# Reading an antibody interface on a cupin protein

The starting design is an antibody Fv, the variable domains of a heavy chain (HC) and a light chain (LC), and it has no dependable pose on its target. That target is a cupin type-2 domain-containing protein from the Terrabacteria group, or possibly one domain of it. Every structure here, and every gain, loss or neutral effect, is a computational estimate rather than a measurement.

Target sequence: MSSPDGGSMMPAVTLPTDRQWYGQDGRVAAVDSPLREAETHQLGATTMRFLVTHDMTEGRFGLFRWEMGPDSGGASPHFHRNIAETFIVLDGAVGLYDGQRWVTRGPGDVVYVPEGGIHGFRQEGEDPSTMLILFVPGPRREEYFLELVDVVTNDRTLSEEEWRELWARHDQYPAT

Starting design: VH: EVQLVESGGGLIQPGGSLRLSCVVSGFTSTIFYDSWIRQAPGKGLEWVSVIDRNGKISYADSVKGRFTISRDSSQNTLYLQMNSLRAEDTAVYYCARYEFGEMAWGQGTLVTVSS VL: DIQMTQSPSPLSASVGDRVTITCQASQDIGISLNWYQQKPGKAPKLLIHDISILQAGVPSRFSGSGSGTDFTFTISSLQPEDIATYYCQQDLSLPYTFGGGTKVEIK

Co-folded model of the target and the binder:
């Protein structure tokens, strides 16, 4: 007769077992990231706030806040090989590219982009907008944002090849 | 191109102190991570210490409390103050700077801890 | 600490051979895996970061692949100048740990 104790196969979902907590009790482990203490950088007219970075999660995810206005740049259509990306609009209007068209999204809207998914974003309209960008997993994406800040701050003019090299260092590939 | 040159290595008795210096040139940014990595003779690489872009410092357990990493205010020179040296600290010490996906290493300086 | 185990060590091959070095992490490190080259008497040099992303100026015969705990470094056609020791390294969490190294020699 069959045995119910050892017969369960779990092929549909495989999770890394080294990520489970095996202790008998919970632990004091929360990481607090108050907004006013967040590492903050300007990229042109955009204010970027680094809420949860790679080192804070040991690479599990990254979470960034984007505050944009009418003079803010955006991200042209592109994709990542190793990162899923989720946009969460908190205020105002944000244009989001879904791989086929630009759509306008507002407060409470969410757009999830899996690895390989073509996406982009831009400010819509004259009123300021705010969104969160979640990366899963969380490589050191903050280094890409800081390299962009360095380019702008030093008024660097990069060739097409230099831009492609910069993007490739950060797992970013333009859609063509 | 970023270039790093270490100095300050030499022969020292156990319990002694040395200060390593690493002069950095050719950098284009103020946003970088600085590290010390060591390699005992005939052995592999061992991370020793890092100071990140925000000035946050971390050490390997084997050197914590004995070694201190620092940078001067110009950020052109990285230091490693090594106190209470032990025979197992004998190694070539490399400094390295990571800047926007690229990493540059110095040539290394030998520290020998022996009586 | 996250332990990194490399194989083979050492490795001997002929010019033109495909060379494969493997690296295994003691736990899932995601994509936080780098490859370094250290030529005799020289400092190490970063070749590949985040599993597969080549540093500027690194020849296309070098490549990396893998995920999670199992990673592979490949030289598609070994050249005389590729004599070196190759190290994997995780940078997911401190202490950042290196594999034991694989010394590649020409037959």
């Amino acid at each position: 007769m069959s045995s119910p104790d050892g017969g369960s196969m779990m092929p549909a979902v495989t999770l890394p077992t080294d990520r489970q907590w095996y202790g008998q009790d919970g632990r004091v482990a929360a990481v607090d990231s108050p907004l006013r203490e967040a590492e903050t950088h300007q990229l042109g007219a955009t204010t970027m706030r680094f809420l949860v970075t790679h080192d804070m999660t040991e690479g599990r995810f990254g979470l960034f806040r984007w505050e944009m206005g009418p003079d803010s740049g955006g991200a042209s259509p592109h994709f990542h090989r190793n990162i899923a990306e989720t946009f969460i609009v908190l205020d105002g209007a944000v244009g989001l590219y879904d791989g086929q068209r630009w759509v306008t999204r507002g407060p409470g809207d969410v757009v999830y982009v899996p690895e390989g998914g073509i996406h982009g974003f831009r400010q819509e309209g004259e009123d300021p907008s705010t969104m969160l960008i979640l990366f899963v997993p969380g490589p050191r994406r903050e280094e890409y944002f800081l390299e962009l800040v360095d380019v702008v701050t030093n008024d660097r003019t990069l060739s097409e090849e230099e831009w492609r090299e910069l993007w490739a260092r950060h797992d970013q590939y333009p859609a063509t | 191109e970023v270039q790093l040159v270490e100095s300050g290595g030499g022969l020292i008795q156990p319990g002694g102190s040395l200060r390593l210096s690493c002069v950095v040139s050719g950098f284009t940014s103020t946003i970088f991570y600085d590290s010390w990595i060591r390699q005992a003779p005939g052995k592999g690489l061992e991370w020793v210490s890092v100071i990140d872009r925000n000035g946050k410092i971390s050490y390997a357990d084997s050197v914590k409390g004995r070694f201190t990493i620092s940078r001067d205010s110009s950020q052109n020179t990285l230091y490693l103050q090594m106190n209470s040296l032990r025979a197992e600290d004998t190694a070539v010490y490399y400094c390295a700077r990571y800047e926007f996906g690229e990493m540059a290493w110095g040539q290394g300086t030998l520290v020998t801890v022996s009586s | 600490d996250i332990q990194m185990t490399q194989s083979p060590s050492p490795l001997s091959a002929s010019v033109g051979d495909r060379v494969t070095i493997t690296c295994q992490a003691s736990q899932d490190i995601g994509i936080s895996l780098n490859w370094y080259q250290q030529k005799p008497g020289k400092a190490p040099k970063l070749l590949i970061h985040d599993i597969s992303i080549l540093q500027a100026g690194v020849p296309s015969r070098f490549s990396g692949s893998g995920s999670g705990t199992d990673f592979t470094f490949t030289i598609s056609s070994l050249q005389p100048e590729d004599i070196a020791t190759y190290y994997c390294q995780q940078d997911l969490s401190l202490p950042y740990t290196f594999g034991g190294g694989t010394k590649v020699e020409i037959k």

Numbering runs sequentially along each chain. Binder residues are marked HC or LC, and the others belong to the target.

## 1. HC Arg53Leu

Problem: HC Arg53, in CDR-H2, has no contacts that can be trusted. Identify the impact of HC Arg53Leu on predicted binding strength.

Solution: Predicted binding strength decreases. Trading the positive charge for a hydrophobic side chain leaves the pose uncertain, so no contact explains the drop. The starting design remains the running best.

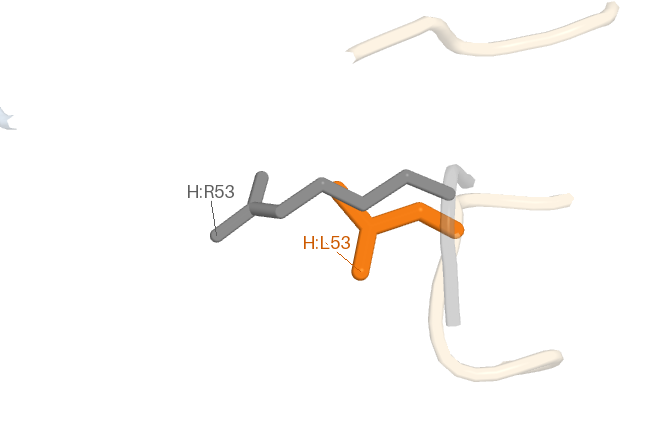
HC Arg53Leu, with the old binder laid onto the new pose, the old side chain gray and the new one orange; target residues are blue in close-ups, but none is near enough to draw here. The close-ups each come from a single predicted structure, whose polar contacts are dashed; the text follows the consensus of the predictions, so the two can differ.

## 2. HC Glu102Arg

Problem: HC Glu102, in CDR-H3, also has no known partner. Can you work out how reversing its charge with HC Glu102Arg affects modelled recognition of the target?

Solution: Modelled recognition improves, and this design becomes the running best. A credible pose appears, with HC Arg102 forming a salt bridge to helical Glu147 and lying against Arg169. Pairing with Glu147, which a glutamate would repel, probably outweighs the cost of sitting near another arginine.

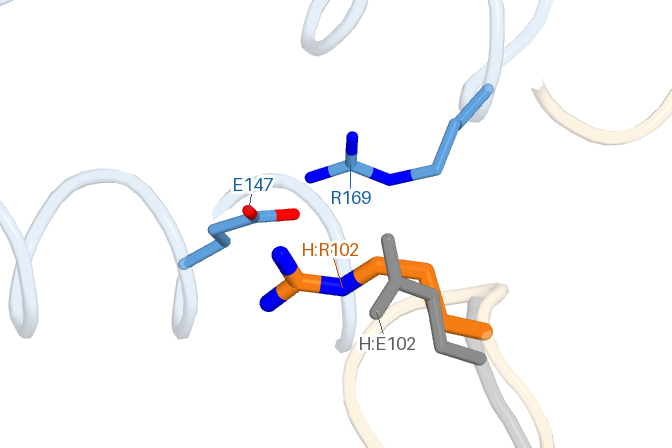
HC Glu102Arg beside target Glu147 and Arg169.

## 3. LC Ile31Val + Ser32His + Leu92Met

Problem: In CDR-L1, LC Ile31 rests on Asn82 and Pro139, while LC Ser32 grazes His54. In CDR-L3, LC Leu92 leans on Glu58. Does LC Ile31Val + Ser32His + Leu92Met improve predicted affinity?

Solution: No, predicted affinity drops sharply, and all three are discarded. The pose becomes unreliable. A smaller side chain at LC 31 may lose packing, or a larger one at LC 32 may crowd the target, but no substitution can be singled out.

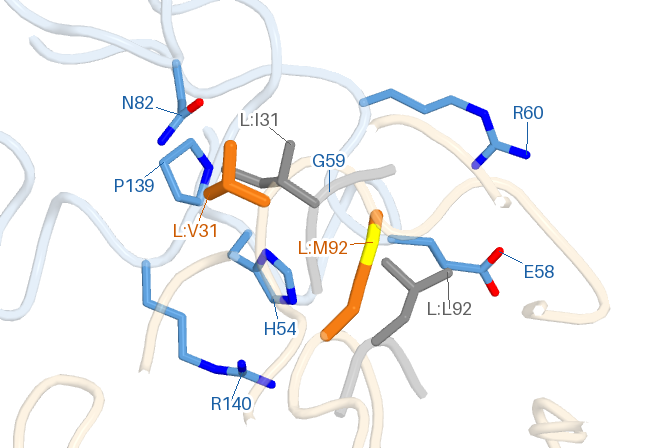
LC Leu92Met and Ile31Val laid onto the earlier pose, near target His54, Glu58, Asn82 and Pro139.

## 4. HC Arg53Thr + Arg102Ile

Problem: HC Arg53 now pairs with Glu39 and touches Leu146. HC Arg102 pairs with Glu147 and touches Arg169. What does HC Arg53Thr + Arg102Ile do to computed binding strength?

Solution: Computed binding strength falls steeply, so both arginines stay. No trustworthy pose remains. Neither replacement can form a salt bridge, and losing two acidic anchors at once is a plausible cause.

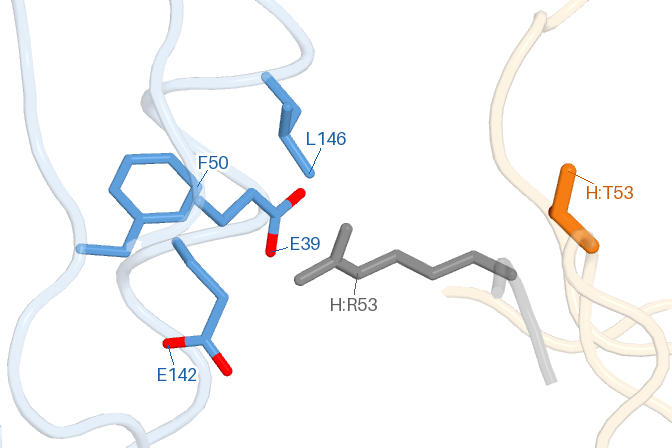
HC Arg53Thr laid onto the earlier pose, near target Glu39, Phe50, Glu142 and Leu146.

## 5. HC Ile31Val

Problem: HC Ile31, in CDR-H1, sits against helical Leu146. How does HC Ile31Val affect predicted recognition?

Solution: Predicted recognition improves, and the valine joins the running best. It is one carbon smaller and touches the same leucine, so the contacts do not explain the gain.

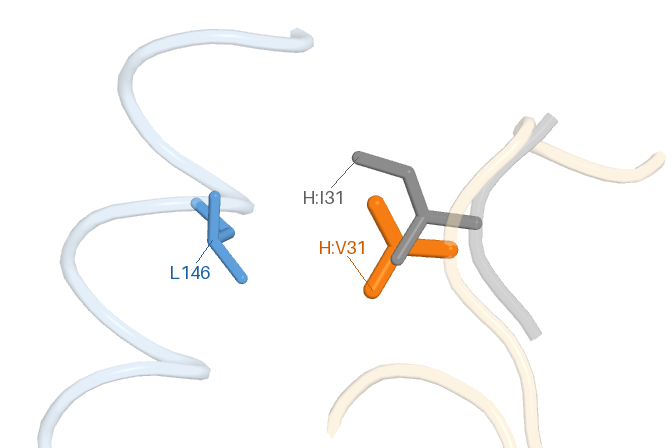
HC Ile31Val beside target Leu146.

## 6. HC Asp52Asn + Arg53Gly

Problem: In CDR-H2, HC Asp52 lies near the like-charged Asp55, while HC Arg53 engages Glu39 and Leu146. Can you tell whether HC Asp52Asn + Arg53Gly raises expected affinity?

Solution: No, expected affinity drops a long way, and the pair is dropped. The binder loses its settled pose. Asparagine should ease the repulsion, but glycine gives up both of the arginine's contacts and may loosen the loop, which seems the likelier problem.

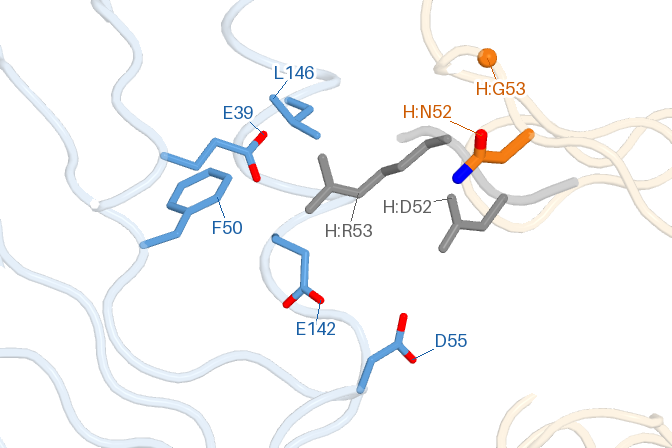
HC Arg53Gly and Asp52Asn, with target Glu39, Asp55 and Leu146 among the residues drawn.

## 7. LC Gly30Phe

Problem: LC Gly30, in CDR-L1, makes no lasting contact. Identify the effect of LC Gly30Phe on modelled binding strength.

Solution: Modelled binding strength increases, giving a new running best. The ring settles against the loop residues Gly59, Arg60 and Pro137, probably covering surface that glycine cannot reach. Elsewhere, HC Tyr33 gains packing with Glu143.

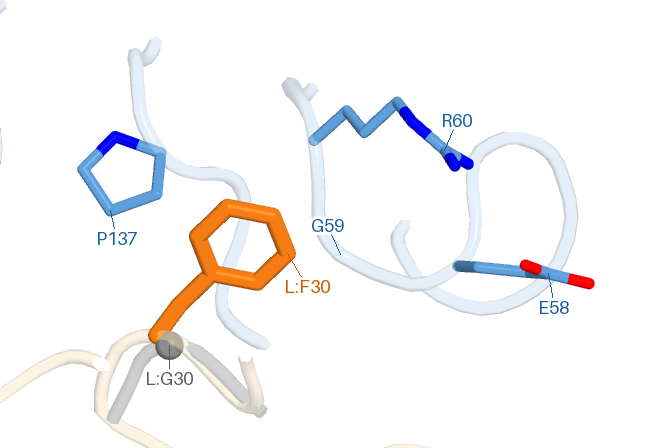
LC Gly30Phe beside target Glu58, Gly59, Arg60 and Pro137.

## 8. HC Asn54Lys + LC Ser52Asp

Problem: HC Asn54, in CDR-H2, only brushes Glu39, and LC Ser52, in CDR-L2, has no regular partner. What happens to predicted recognition with HC Asn54Lys + LC Ser52Asp?

Solution: Predicted recognition improves, and both are carried forward. HC Lys54 forms a salt bridge with Glu39, while LC Asp52 forms one with Arg81 and hydrogen-bonds to Asn82. HC Tyr33 loses its packing on Glu143. Each new charge meets its opposite on a target loop, so either or both may account for the gain.

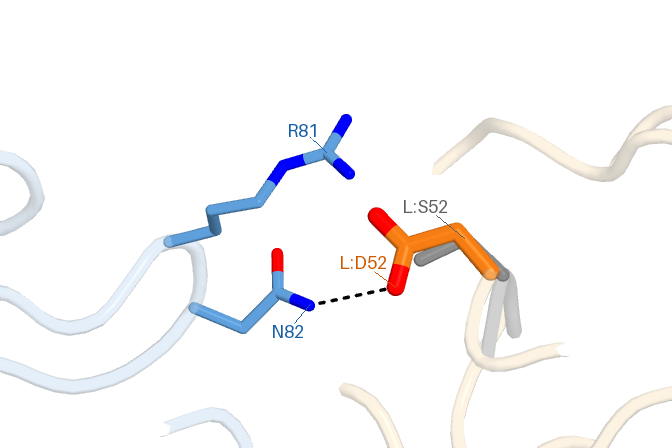
LC Ser52Asp beside target Arg81 and Asn82.

## 9. HC Tyr33Ser + Arg53Tyr + LC Ser93Lys

Problem: HC Tyr33 hydrogen-bonds to Glu143, HC Arg53 holds Glu39 and Leu146, and LC Ser93, in CDR-L3, lacks a stable contact. Does HC Tyr33Ser + Arg53Tyr + LC Ser93Lys improve computed affinity?

Solution: No, computed affinity is about steady, and the running best stands. HC Ser33 loses the hold on Glu143, while LC Lys93 packs against Glu58 and forms a salt bridge with it, so losses and gains may cancel. HC Tyr53 hydrogen-bonds to Glu39 and still touches Leu146. That position may therefore need reach and a polar tip more than a charge.

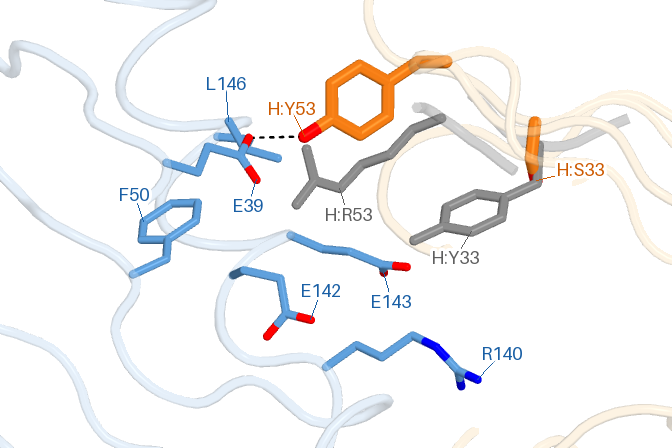
HC Arg53Tyr and Tyr33Ser near target Glu39, Glu143 and Leu146.

## 10. HC Gly101Tyr + LC Ser93Lys

Problem: HC Gly101, in CDR-H3, just skims Glu143 and Arg169, and LC Ser93 is still unengaged. Identify the impact of HC Gly101Tyr + LC Ser93Lys on expected binding strength.

Solution: Expected binding strength increases, and both enter the running best. HC Tyr101 lies against helical Arg169 and His170, and LC Lys93 again packs and pairs with Glu58, although HC Val31 loses touch with Leu146. The added surface and salt bridge could both help, but neither is tested alone.

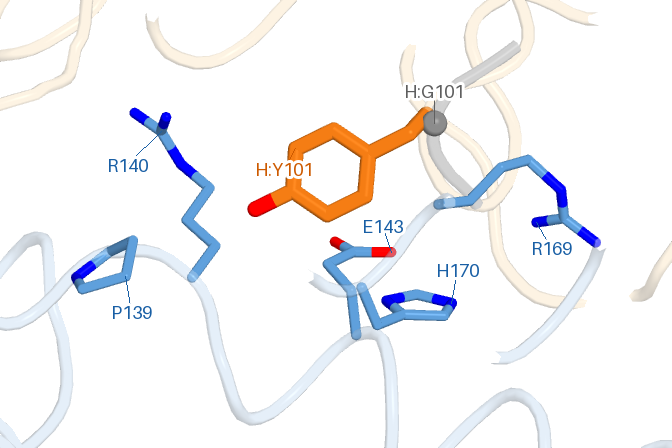
HC Gly101Tyr near target Arg140, Glu143, Arg169 and His170.

## 11. HC Phe32His + LC Phe30Leu + Leu92Thr

Problem: HC Phe32, in CDR-H1, has no consistent contact. LC Phe30 covers Gly59, Arg60 and Pro137, and LC Leu92 touches Glu58 while its backbone hydrogen-bonds to His54. How does HC Phe32His + LC Phe30Leu + Leu92Thr affect modelled recognition?

Solution: Modelled recognition looks essentially the same, and none is kept. HC His32 is equally idle, and LC Leu30 covers the same patch, suggesting that a ring is unnecessary there. LC Thr92 exchanges the leucine's contacts for a hydrogen bond to the Glu58 backbone. Hydrogen bonds also appear from HC Tyr101 to the Arg140 backbone and from the LC Asp91 backbone to His54, without clear net benefit.

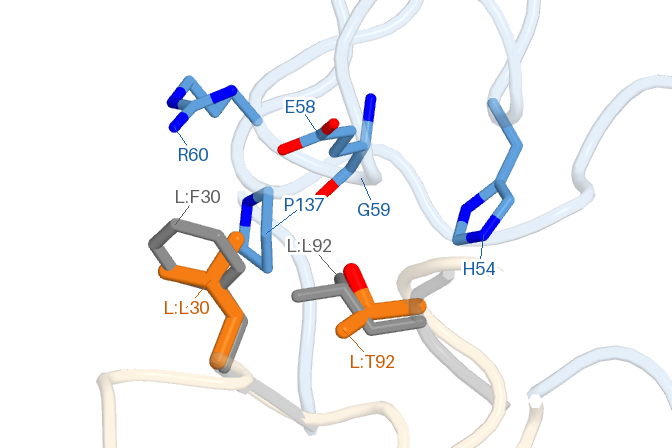
LC Phe30Leu and Leu92Thr near target His54, Glu58, Gly59, Arg60 and Pro137.

## 12. LC Asp52Glu + Asp91Val

Problem: LC Asp52 engages Arg81 and Asn82. LC Asp91, in CDR-L3, holds Arg140 through a salt bridge and a backbone hydrogen bond. Would you say LC Asp52Glu + Asp91Val improves predicted affinity?

Solution: No, predicted affinity barely moves, so both aspartates stay. LC Glu52 keeps both partners but approaches the like-charged Asp171. LC Val91 retains only the backbone bond, and HC Tyr33 regains packing on Glu143. The salt bridge to Arg140 appears dispensable in this combination.

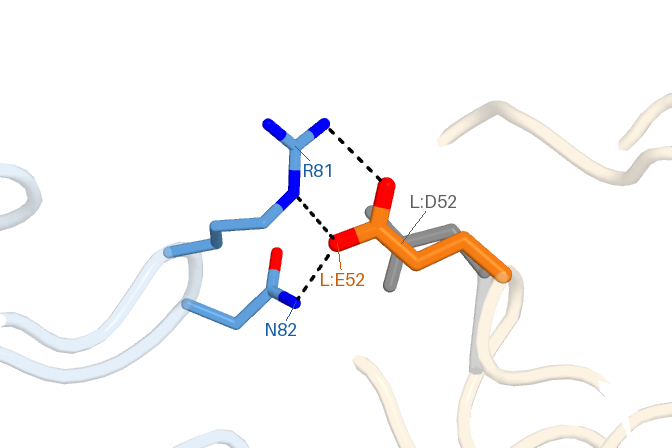
LC Asp52Glu beside target Arg81 and Asn82.

## 13. LC Phe30Gln + Leu92Thr + Leu94Tyr

Problem: LC Phe30 rests on Gly59, Arg60 and Pro137, LC Leu92 meets His54 and Glu58, and LC Leu94, in CDR-L3, has no lasting partner. What does LC Phe30Gln + Leu92Thr + Leu94Tyr do to computed binding strength?

Solution: Computed binding strength increases, and all three join the running best. LC Gln30 covers the same patch, LC Thr92 keeps the backbone bond to His54 and adds a hydrogen bond to the Glu58 backbone, and LC Tyr94 stays unengaged. HC Tyr98 now packs on Glu143 and hydrogen-bonds to it, while HC Tyr101 trades packing on Arg169 for a hydrogen bond to the Arg140 backbone. A small shift across the interface may be responsible. The threonine also appears in the neutral design 11, so it cannot simply take the credit.

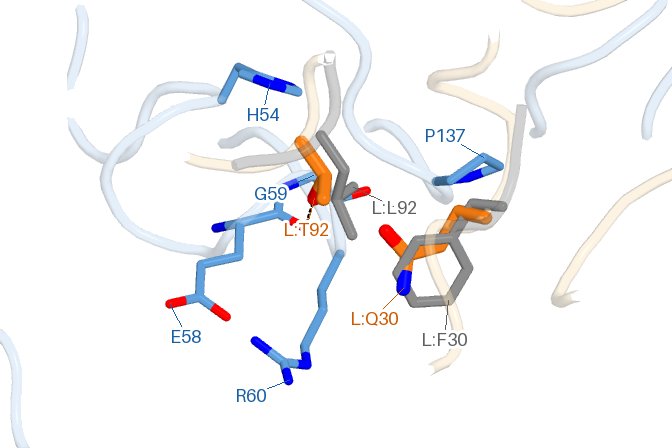
LC Phe30Gln and Leu92Thr near target His54, Glu58, Gly59, Arg60 and Pro137.

## 14. HC Tyr101Thr + Arg102Lys + LC Ala56Val

Problem: HC Tyr101 contacts His170 and the Arg140 backbone, HC Arg102 pairs with Glu147 alongside Arg169, and LC Ala56, in CDR-L2, grazes Glu165. How does predicted recognition respond to HC Tyr101Thr + Arg102Lys + LC Ala56Val?

Solution: Predicted recognition is little changed, and the running best stays. HC Thr101 switches to packing and hydrogen bonding with Arg169. HC Lys102 remains against Arg169 but loses the salt bridge, and HC Phe100 loses its packing on Glu143. LC Val56 now packs on Glu165. The new contacts may offset the lost ones.

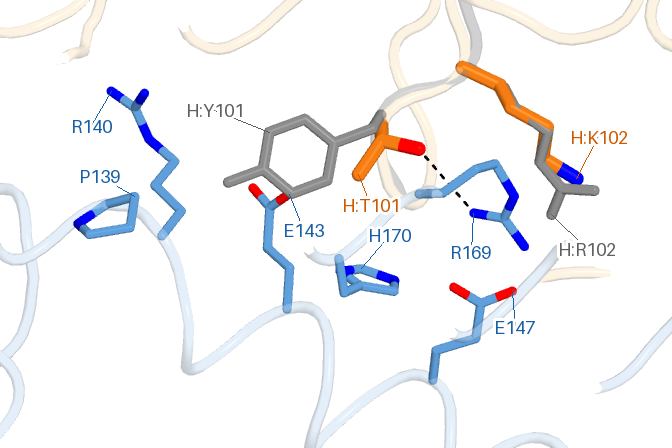
HC Tyr101Thr and Arg102Lys near target Arg140, Glu147, Arg169 and His170.

## What this target wants

Design 13 is the best overall, predicted to bind far better than the start and with a well-defined interface. It carries HC Ile31Val + Asn54Lys + Gly101Tyr + Glu102Arg and LC Gly30Gln + Ser52Asp + Leu92Thr + Ser93Lys + Leu94Tyr.

Final design: VH: EVQLVESGGGLIQPGGSLRLSCVVSGFTSTVFYDSWIRQAPGKGLEWVSVIDRKGKISYADSVKGRFTISRDSSQNTLYLQMNSLRAEDTAVYYCARYEFYRMAWGQGTLVTVSS VL: DIQMTQSPSPLSASVGDRVTITCQASQDIQISLNWYQQKPGKAPKLLIHDIDILQAGVPSRFSGSGSGTDFTFTISSLQPEDIATYYCQQDTKYPYTFGGGTKVEIK

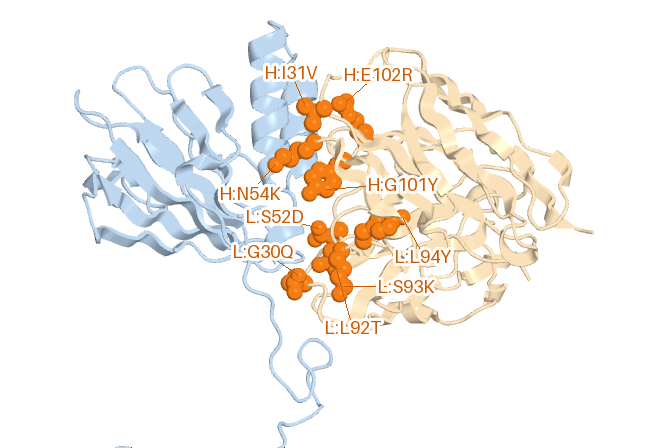
The final complex, with the target pale blue, the binder pale orange and side chains that differ from the start as orange spheres.

The predictions favor positive side chains facing the target's glutamates: HC 102 at Glu147, HC 53 and 54 at Glu39, and LC 93 at Glu58. They favor an acid at LC 52, near Arg81 and Asn82, though only the hydrogen bond to Asn82 persists in the final model.

Aromatic side chains cover the helices. HC Phe100 spans Glu143, Leu146, Glu147 and Asp150, HC Tyr33 and Tyr98 hydrogen-bond to Glu143, and HC Tyr101 meets His170. LC His49 and Ile53 flank Arg169. On the target's loops, LC 30 benefits from a side chain that reaches Gly59, Arg60 and Pro137, whether phenylalanine, leucine or glutamine. LC Ile31 packs beside it, LC Asp91 and Tyr96 hold Arg140, and LC Thr92 bonds to His54 and Glu58.

The predictions argue against an acid at HC 102, against short or purely hydrophobic side chains at HC 53, and against changing LC 31, 32 and 92 together as in design 3. Most of these lessons come from combined substitutions, and all await experimental testing.